The chemical problem at this site is how to cover exposed nonpolar side chains without burying their polar neighbours unpaired. The target, a MerR-family DNA-binding transcriptional regulator from Actinomycetes, presents a largely helical surface where aromatic rings, a proline and an isoleucine lie among charged residues and loop backbone.

Target sequence: MRIGELSARTGASARSIRYYEQQGLLTAVRTSSGQRVFPEAAVERIRLIQRLFDAGLNSKRMYELLPCMTNPDIRTAWLTDRLRDERERMVVQLAQLAHAVSALDQIIEDMTLGDKAQPSAA

The binder is a nanobody, numbered sequentially along its chain, and it starts as: EVQLVESGGGVVQPGGSLRLSCVASRIISGSIAMAWYRQTPGNQRDWLATILPEDYKQYADSVKGRFTVSRDNAKNTVYLQMNSLRPEDTALYYCRDLLFSYWGQGTLVTVSS

Predicted complex (target, then binder):
């Protein structure tokens, strides 16, 4: 199928589909005129890629994990351990972001208190 | 597109050894996760071994301790070292790219006295 049909069936934009191919997550065959043709399996591949991006995985990590995810006969504790590693990394990032929000809240409070400390000067 | 070419098959006596090679002709990405299969006439392809990122390896019970999968990323090549070969190992041996499910043409191994 051409990129337009694949886009319609998956909801992924043509730009996103080209990006997935560029990142090695998706493959296409070229016609004699240079146009991309995708196999039927590309539909389910893109849906999986979209779910993984929504879960916060980057394209490099997807490249490493997709072989196991798409081949149930070889799915092992290796895959679940790697996914738990990604979750732990995200938990650390969540804690870092929470700390950054608290630091920003303190800056906002300092700037607001500076304004309130001068209402009688007006 | 990835093309996979198996080689190293041949005729060997029981107890002998062979090393199969699978060369990926394009795009190194297919060599990160690869598997070996074999097929006898009238049967489905049987999974034998898988090599995953960080050289994580898995083997079918029928070949554990006798077969070893390995790779050389510089050569885009995956290997299957087969030791202590038995007549029941006679089959057509295939490599498979697990990212996109490309298959090679196969290399024939015959174990006979």
């Amino acid at each position: 199928m051409r990129i337009g049909e694949l886009s319609a069936r998956t909801g992924a934009s043509a730009r996103s589909i080209r990006y997935y191919e560029q990142q090695g997550l998706l493959t296409a065959v070229r016609t004699s005129s240079g146009q991309r043709v995708f196999p039927e399996a590309a539909v389910e591949r893109i849906r999986l890629i979209q779910r993984l991006f929504d879960a916060g995985l980057n394209s490099k990590r997807m490249y490493e994990l997709l072989p196991c995810m798409t081949n149930p006969d070889i799915r092992t504790a290796w895959l679940t351990d790697r996914l738990r590693d990604e979750r732990e990394r995200m938990v650390v990032q969540l804690a870092q972001l929470a700390h950054a929000v608290s630091a920003l809240d303190q800056i906002i409070e300092d700037m607001t208190l500076g304004d309130k400390a001068q209402p009688s000067a007006a | 597109e990835v093309q996979l070419v198996e080689s190293g098959g041949g005729v060997v006596q029981p107890g002998g050894s062979l090393r199969l090679s699978c060369v990926a002709s394009r795009i190194i990405s297919g060599s990160i996760a690869m598997a070996w299969y074999r097929q006898t006439p009238g049967n489905q392809r049987d999974w034998l071994a898988t090599i995953l990122p960080e050289d994580y390896k898995q083997y079918a019970d029928s070949v554990k301790g006798r077969f070893t999968v390995s790779r050389d990323n510089a050569k885009n090549t995956v290997y299957l070292q087969m030791n202590s070969l038995r007549p029941e190992d006679t089959a057509l041996y295939y490599c498979r790219d697990l990212l996109f499910s490309y298959w090679g043409q196969g290399t024939l191994v015959t174990v006979s006295s």

All structures and effects on binding described here are estimates from modelling, and none has been tested experimentally.

In the starting model, the binder's CDR1 meets target Tyr63 and Pro67, CDR2 gathers around target Trp78, and framework Trp47 rests on target Ile74. CDR3 stretches from Ile74 and Asn71 across to Arg45 and the target loop around Thr27. Every edit is to the binder, and each trial is compared with the parent sequence, the best design up to that point.

The first trial introduces L99N/S101D, and the predicted affinity is lower. In CDR3, Leu99 lies against target Tyr63, Leu66 and Pro67. Asn99 keeps the backbone hydrogen bond to Arg45 and adds a bond to the Tyr63 backbone, but gives up Leu66 and Pro67, while Asp101 loses serine's marginal contact with target Asn71. Binder Leu98 and Phe100 also shed contacts, so lost nonpolar packing may outweigh the gains here. The parent sequence stays.

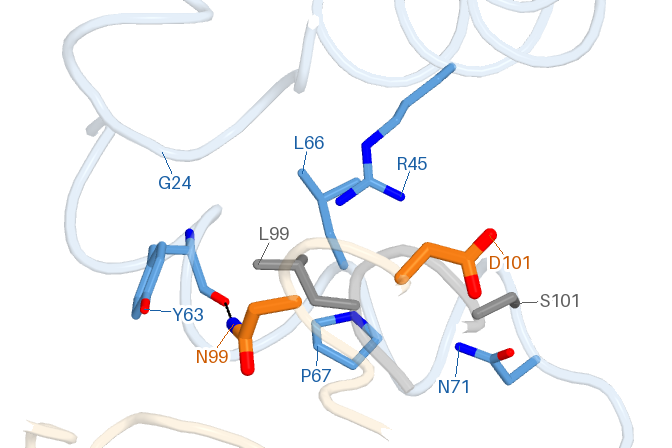
L99N/S101D near target Arg45, Tyr63, Leu66, Pro67 and Asn71, with old side chains in gray, new ones in orange and target residues in blue. Throughout, dashed lines are the polar contacts of just the one model drawn; the discussion ignores those that don't recur across predictions.

In silico, the Y56F/F100P variant's affinity falls far below that of the parent sequence, and it is dropped. No reliable binding geometry emerges. Tyr56 in CDR2 loses only a hydroxyl from the ring that meets target Trp78, whereas proline removes the CDR3 ring that covers target Leu25, Leu26, Thr27 and Arg45. Proline seems the likelier cause, though the edits are not separated.

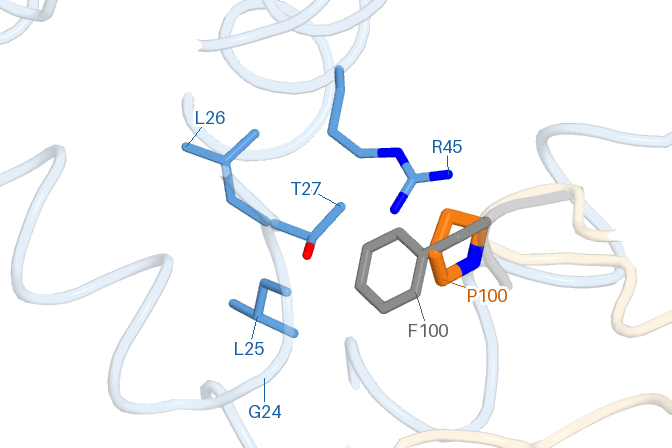
F100P, overlaid on the earlier pose, beside target Leu25, Leu26, Thr27 and Arg45.

Assuming the binder acquires L99Y/Y102N, the complex is expected to be much less stable. The variant cannot be placed with confidence and is set aside. Tyrosine may be too large for the space Leu99 fills between target Tyr63, Leu66 and Pro67. Tyr102 in CDR3 only grazes target Thr27, but could also support the binder's own loop.

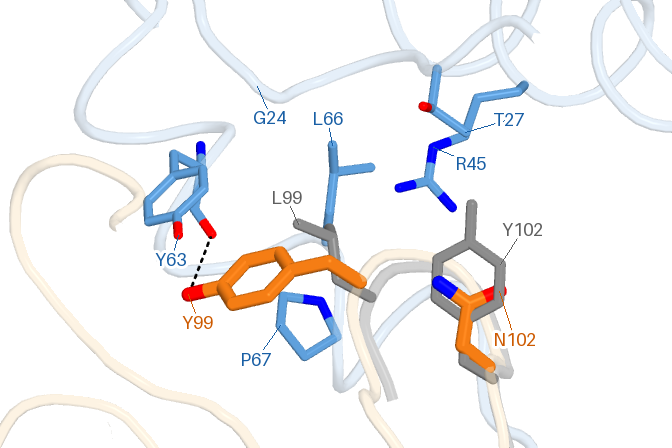
L99Y/Y102N with target Thr27, Tyr63, Leu66 and Pro67.

Once R96G/S101R is in the sequence, predicted affinity is far lower, and the parent sequence stands. The modelled pose is uncertain. Glycine removes Arg96's hydrogen bond to target Asn71 and may loosen the base of CDR3, while arginine adds bulk and positive charge where Ser101 only brushes that same asparagine.

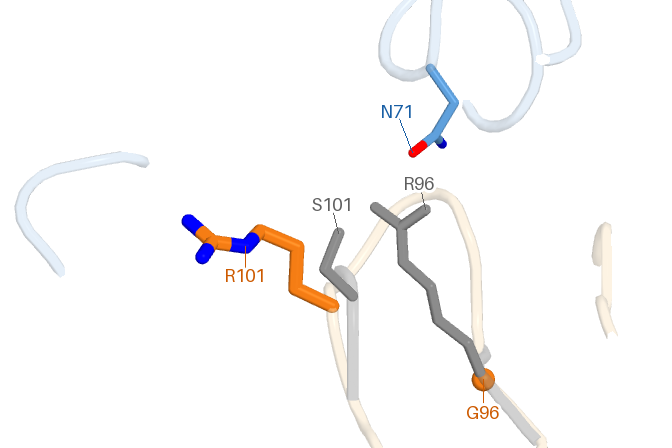
R96G/S101R, overlaid on the earlier pose, near target Asn71.

The L52A/L99P variant shows a steep decline in computed affinity and is not kept. It has no dependable pose. Alanine is probably too short to replace CDR2's Leu52 against target Cys68 and Trp78, and proline constrains the backbone at position 99, which had been hydrogen bonding to target Arg45.

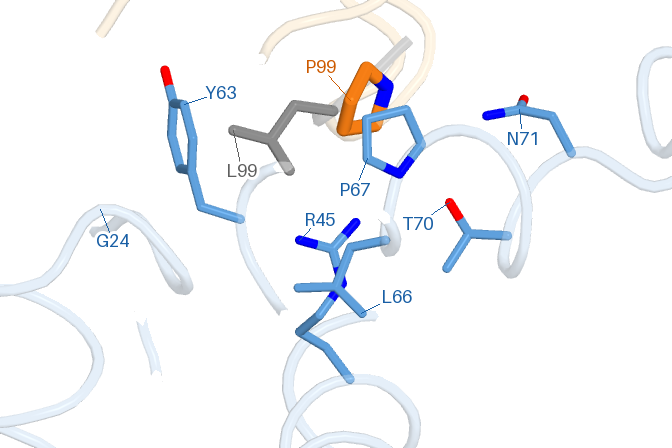
L99P, overlaid on the earlier pose, among target Arg45, Tyr63, Leu66 and Pro67.

With A33I/Y102D, the complex is predicted to be much less stable, so the parent sequence remains. The binder's position is poorly defined. Ala33 in CDR1 sits against target Pro67, where isoleucine may not have room, and aspartate replaces the peripheral ring of Tyr102 with a charge.

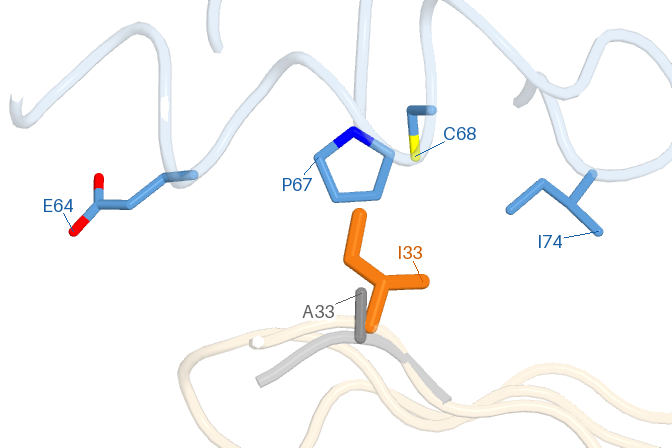
A33I, overlaid on the earlier pose, next to target Glu64, Pro67, Cys68 and Ile74.

Once S29N/I32D enters the sequence, affinity is predicted to be higher. Asn29 abandons the hydrogen bonds that Ser29 made to target Tyr63, but Asp32 bonds to that tyrosine while keeping the packing isoleucine provided. Binder Ser31 now also touches Tyr63 and hydrogen bonds to target Glu64. A carboxylate is a good partner for a tyrosine hydroxyl, and the rearranged CDR1 network plausibly explains the gain. Both edits join the parent sequence.

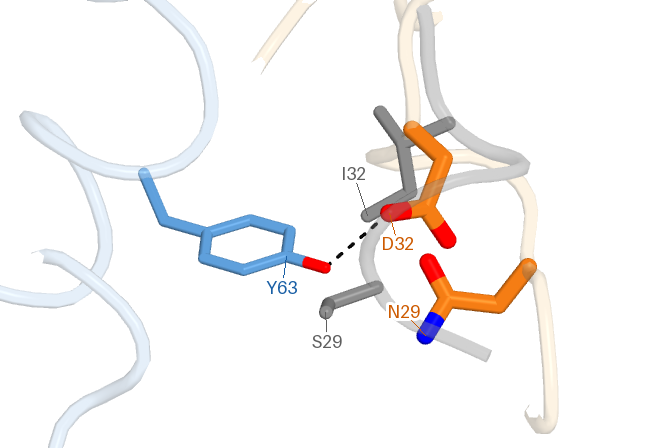
S29N/I32D beside target Tyr63.

In silico, the A33T/L99N variant's affinity improves over the parent sequence. Thr33 keeps alanine's contact with target Pro67. Asn99 again trades Leu66 and Pro67 for a hydrogen bond to the target's Tyr63 backbone, this time losing the Arg45 bond too. Binder Phe100 shifts onto Gly24 and Tyr63, and Trp47 reaches Asp73, although Leu52 and Leu98 lose some contact. L99N was part of a predicted loss in the first trial, so its value may depend on the edits around it. Both changes are carried forward.

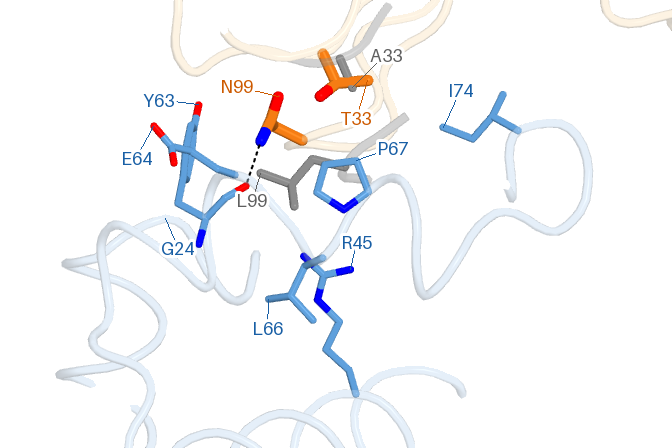
A33T/L99N with target Arg45, Tyr63, Leu66 and Pro67.

Assuming the binder takes on L52S/F100W, the modelled complex is far less stable, and the pair is discarded. The nanobody sits in a different pose. Ser52 hydrogen bonds to target Gln96 where leucine had covered Trp78, and Trp100 lies on Glu64 instead of Gly24 and Tyr63. Losing a nonpolar anchor, enlarging the ring, or both could have displaced it.

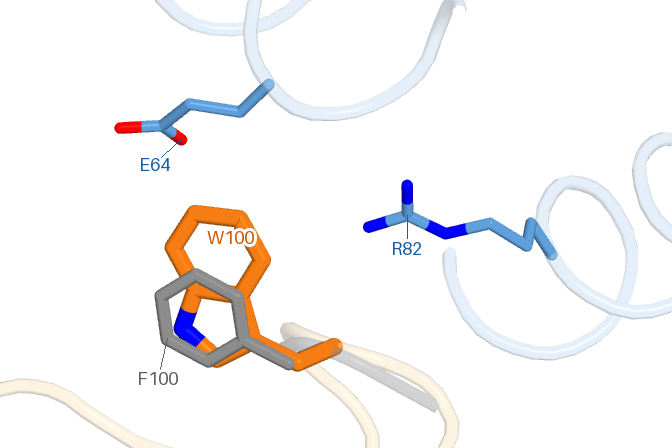
F100W near target Glu64 and Arg82, with the old binder overlaid on the new pose.

With L98V/N99W in place, predicted affinity is much lower, and the parent sequence is retained. Val98 leaves target Ile74 for Pro67 and Asn71. Trp99 gives up the Tyr63 backbone bond, bonds instead to the Gly24 backbone, and spreads over Leu25, Arg45, Leu66, Pro67 and Thr70. This wider contact may not repay what is lost at Tyr63 and Ile74.

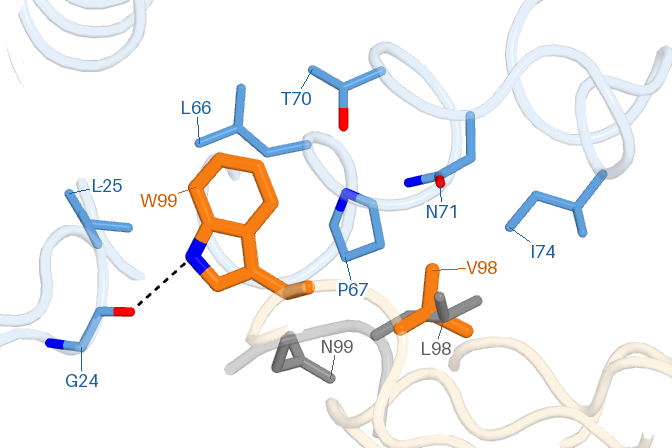
L98V/N99W among target Gly24, Leu25, Leu66, Pro67, Asn71 and Ile74.

The computed affinity of R26K/L52V drops far below the parent sequence's, and the variant goes no further. Its placement is unreliable. Arg26 in CDR1 only skims target Tyr63, and lysine preserves its charge. Valine is nonpolar but shorter than Leu52, so, like alanine and serine, it may fall short of target Trp78.

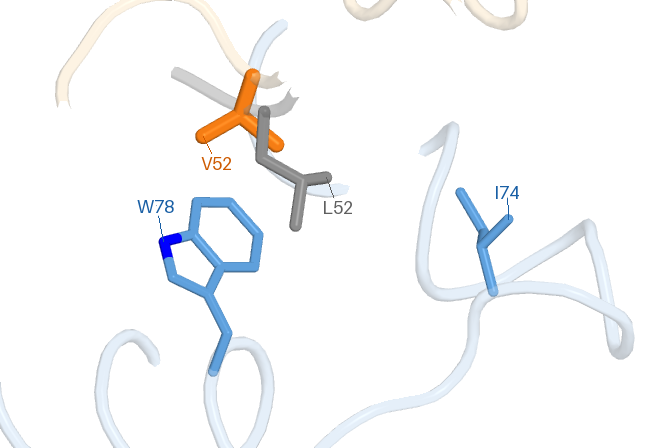
L52V, overlaid on the earlier pose, near target Ile74 and Trp78.

If the binder acquires D32S/R96K, the complex is expected to be about as stable as before. Ser32 loses aspartate's hydrogen bond and hardly reaches target Tyr63, Lys96 no longer bonds to target Asn71, and binder Trp47 slips off Ile74. The contacts do not explain the tolerance, but neither hydrogen bond appears indispensable. Without a gain, the parent sequence is unchanged.

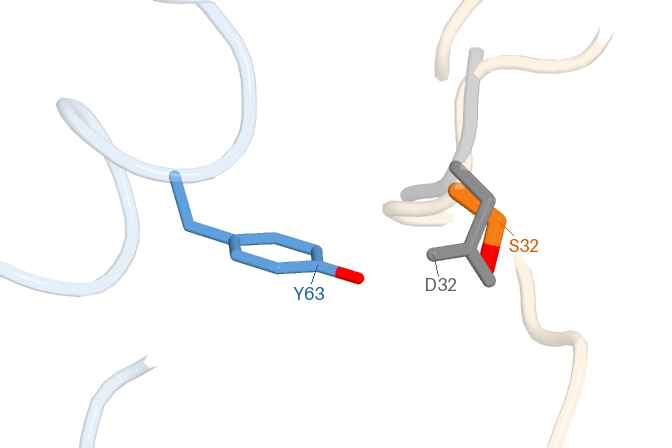
D32S next to target Tyr63.

Once Y56R/L98I is introduced, affinity is predicted to be far lower, and neither edit is kept. The model settles on no convincing arrangement. Arginine replaces the ring against target Trp78 with a flexible, charged chain. Isoleucine moves Leu98's branch point closer to the backbone, which may alter its fit against target Ile74.

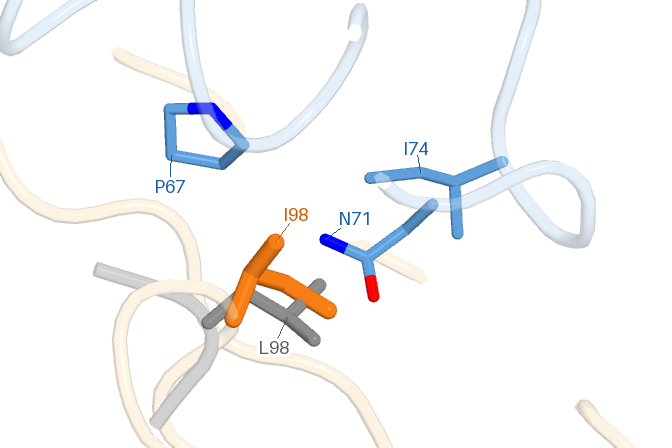
L98I, overlaid on the earlier pose, with target Pro67, Asn71 and Ile74.

In silico, I28L/S101D raises affinity above that of the parent sequence. Neither position, in CDR1 and CDR3 respectively, holds a steady target contact before or after, and the only addition is binder Leu98 settling against target Asn71. An indirect effect on loop shape is possible, but the contacts leave the cause open. Both edits pass into the parent sequence.

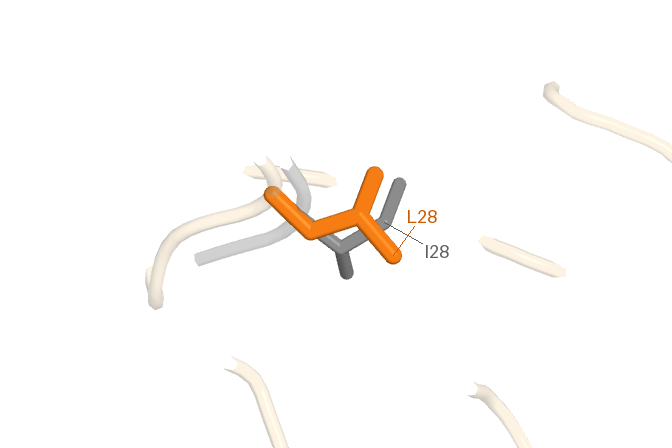
I28L, with no target residue close enough to be drawn.

Assuming R26I/T33N is added, the predicted complex is far less stable, so the parent sequence holds. No trustworthy pose is found. Isoleucine removes a charge at the edge of the interface near target Tyr63, and asparagine puts a longer, polar amide against the nonpolar ring of target Pro67, where threonine and alanine both fit.

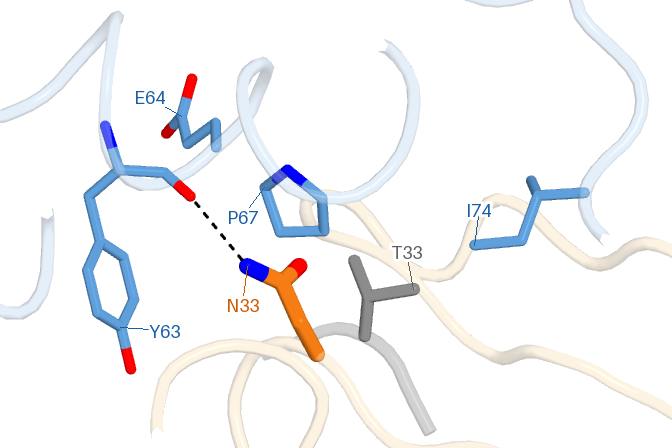
T33N near target Tyr63, Glu64, Pro67 and Ile74.

With L98I/F100I in the sequence, predicted affinity is lower, and the variant is not adopted. Ile98 keeps target Ile74 and exchanges Asn71 for Pro67. Ile100 loses phenylalanine's hold on target Gly24 and Tyr63 and only brushes Thr27, which suggests that a branched aliphatic chain substitutes poorly for the flat ring.

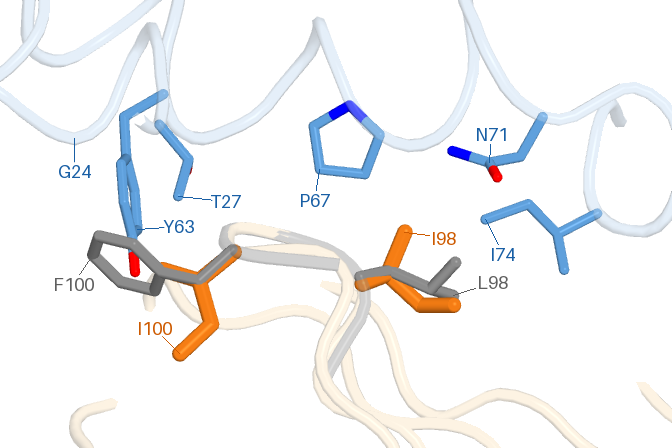
L98I/F100I with target Gly24, Thr27, Tyr63, Pro67, Asn71 and Ile74.

The best design overall carries I28L/S29N/I32D/A33T/L99N/S101D. It is predicted to bind far better than the start, with a confidently modelled interface.

Final sequence: EVQLVESGGGVVQPGGSLRLSCVASRILNGSDTMAWYRQTPGNQRDWLATILPEDYKQYADSVKGRFTVSRDNAKNTVYLQMNSLRPEDTALYYCRDLNFDYWGQGTLVTVSS

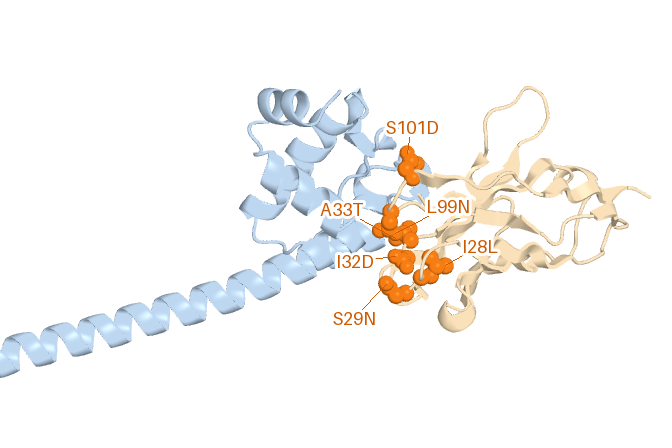
The whole final complex, with the target in pale blue, the binder in pale orange and side chains that differ from the start as orange spheres.

Because edits came in pairs, the preferences at individual positions remain inferences. The predictions favor surrounding target Tyr63 with both polar and aromatic partners: binder Asp32 hydrogen bonds to it, Asn99 bonds to its backbone, Phe100 lies against it, and Ser31 touches it while bonding to target Glu64. Asp32 appears replaceable by serine, and Asn99 is favored only alongside the revised CDR1. Target Pro67 suits a small side chain at binder position 33, threonine or alanine.

The other side of the site favors nonpolar cover. Binder Leu52, Pro53 and Tyr56 enclose target Trp78, while Trp47, Thr50 and Leu98 cover target Ile74, and Gln58 adds hydrogen bonds to the Ile74 backbone and Thr76. The models argue against shortening Leu52, swapping Leu98 for valine or isoleucine, putting isoleucine or asparagine at 33, and placing proline or a large ring at 99. Every variant that replaces Tyr56 or Phe100 also loses predicted affinity, as does every one that alters the peripheral Arg26 or Tyr102, so these are best retained until single edits show otherwise.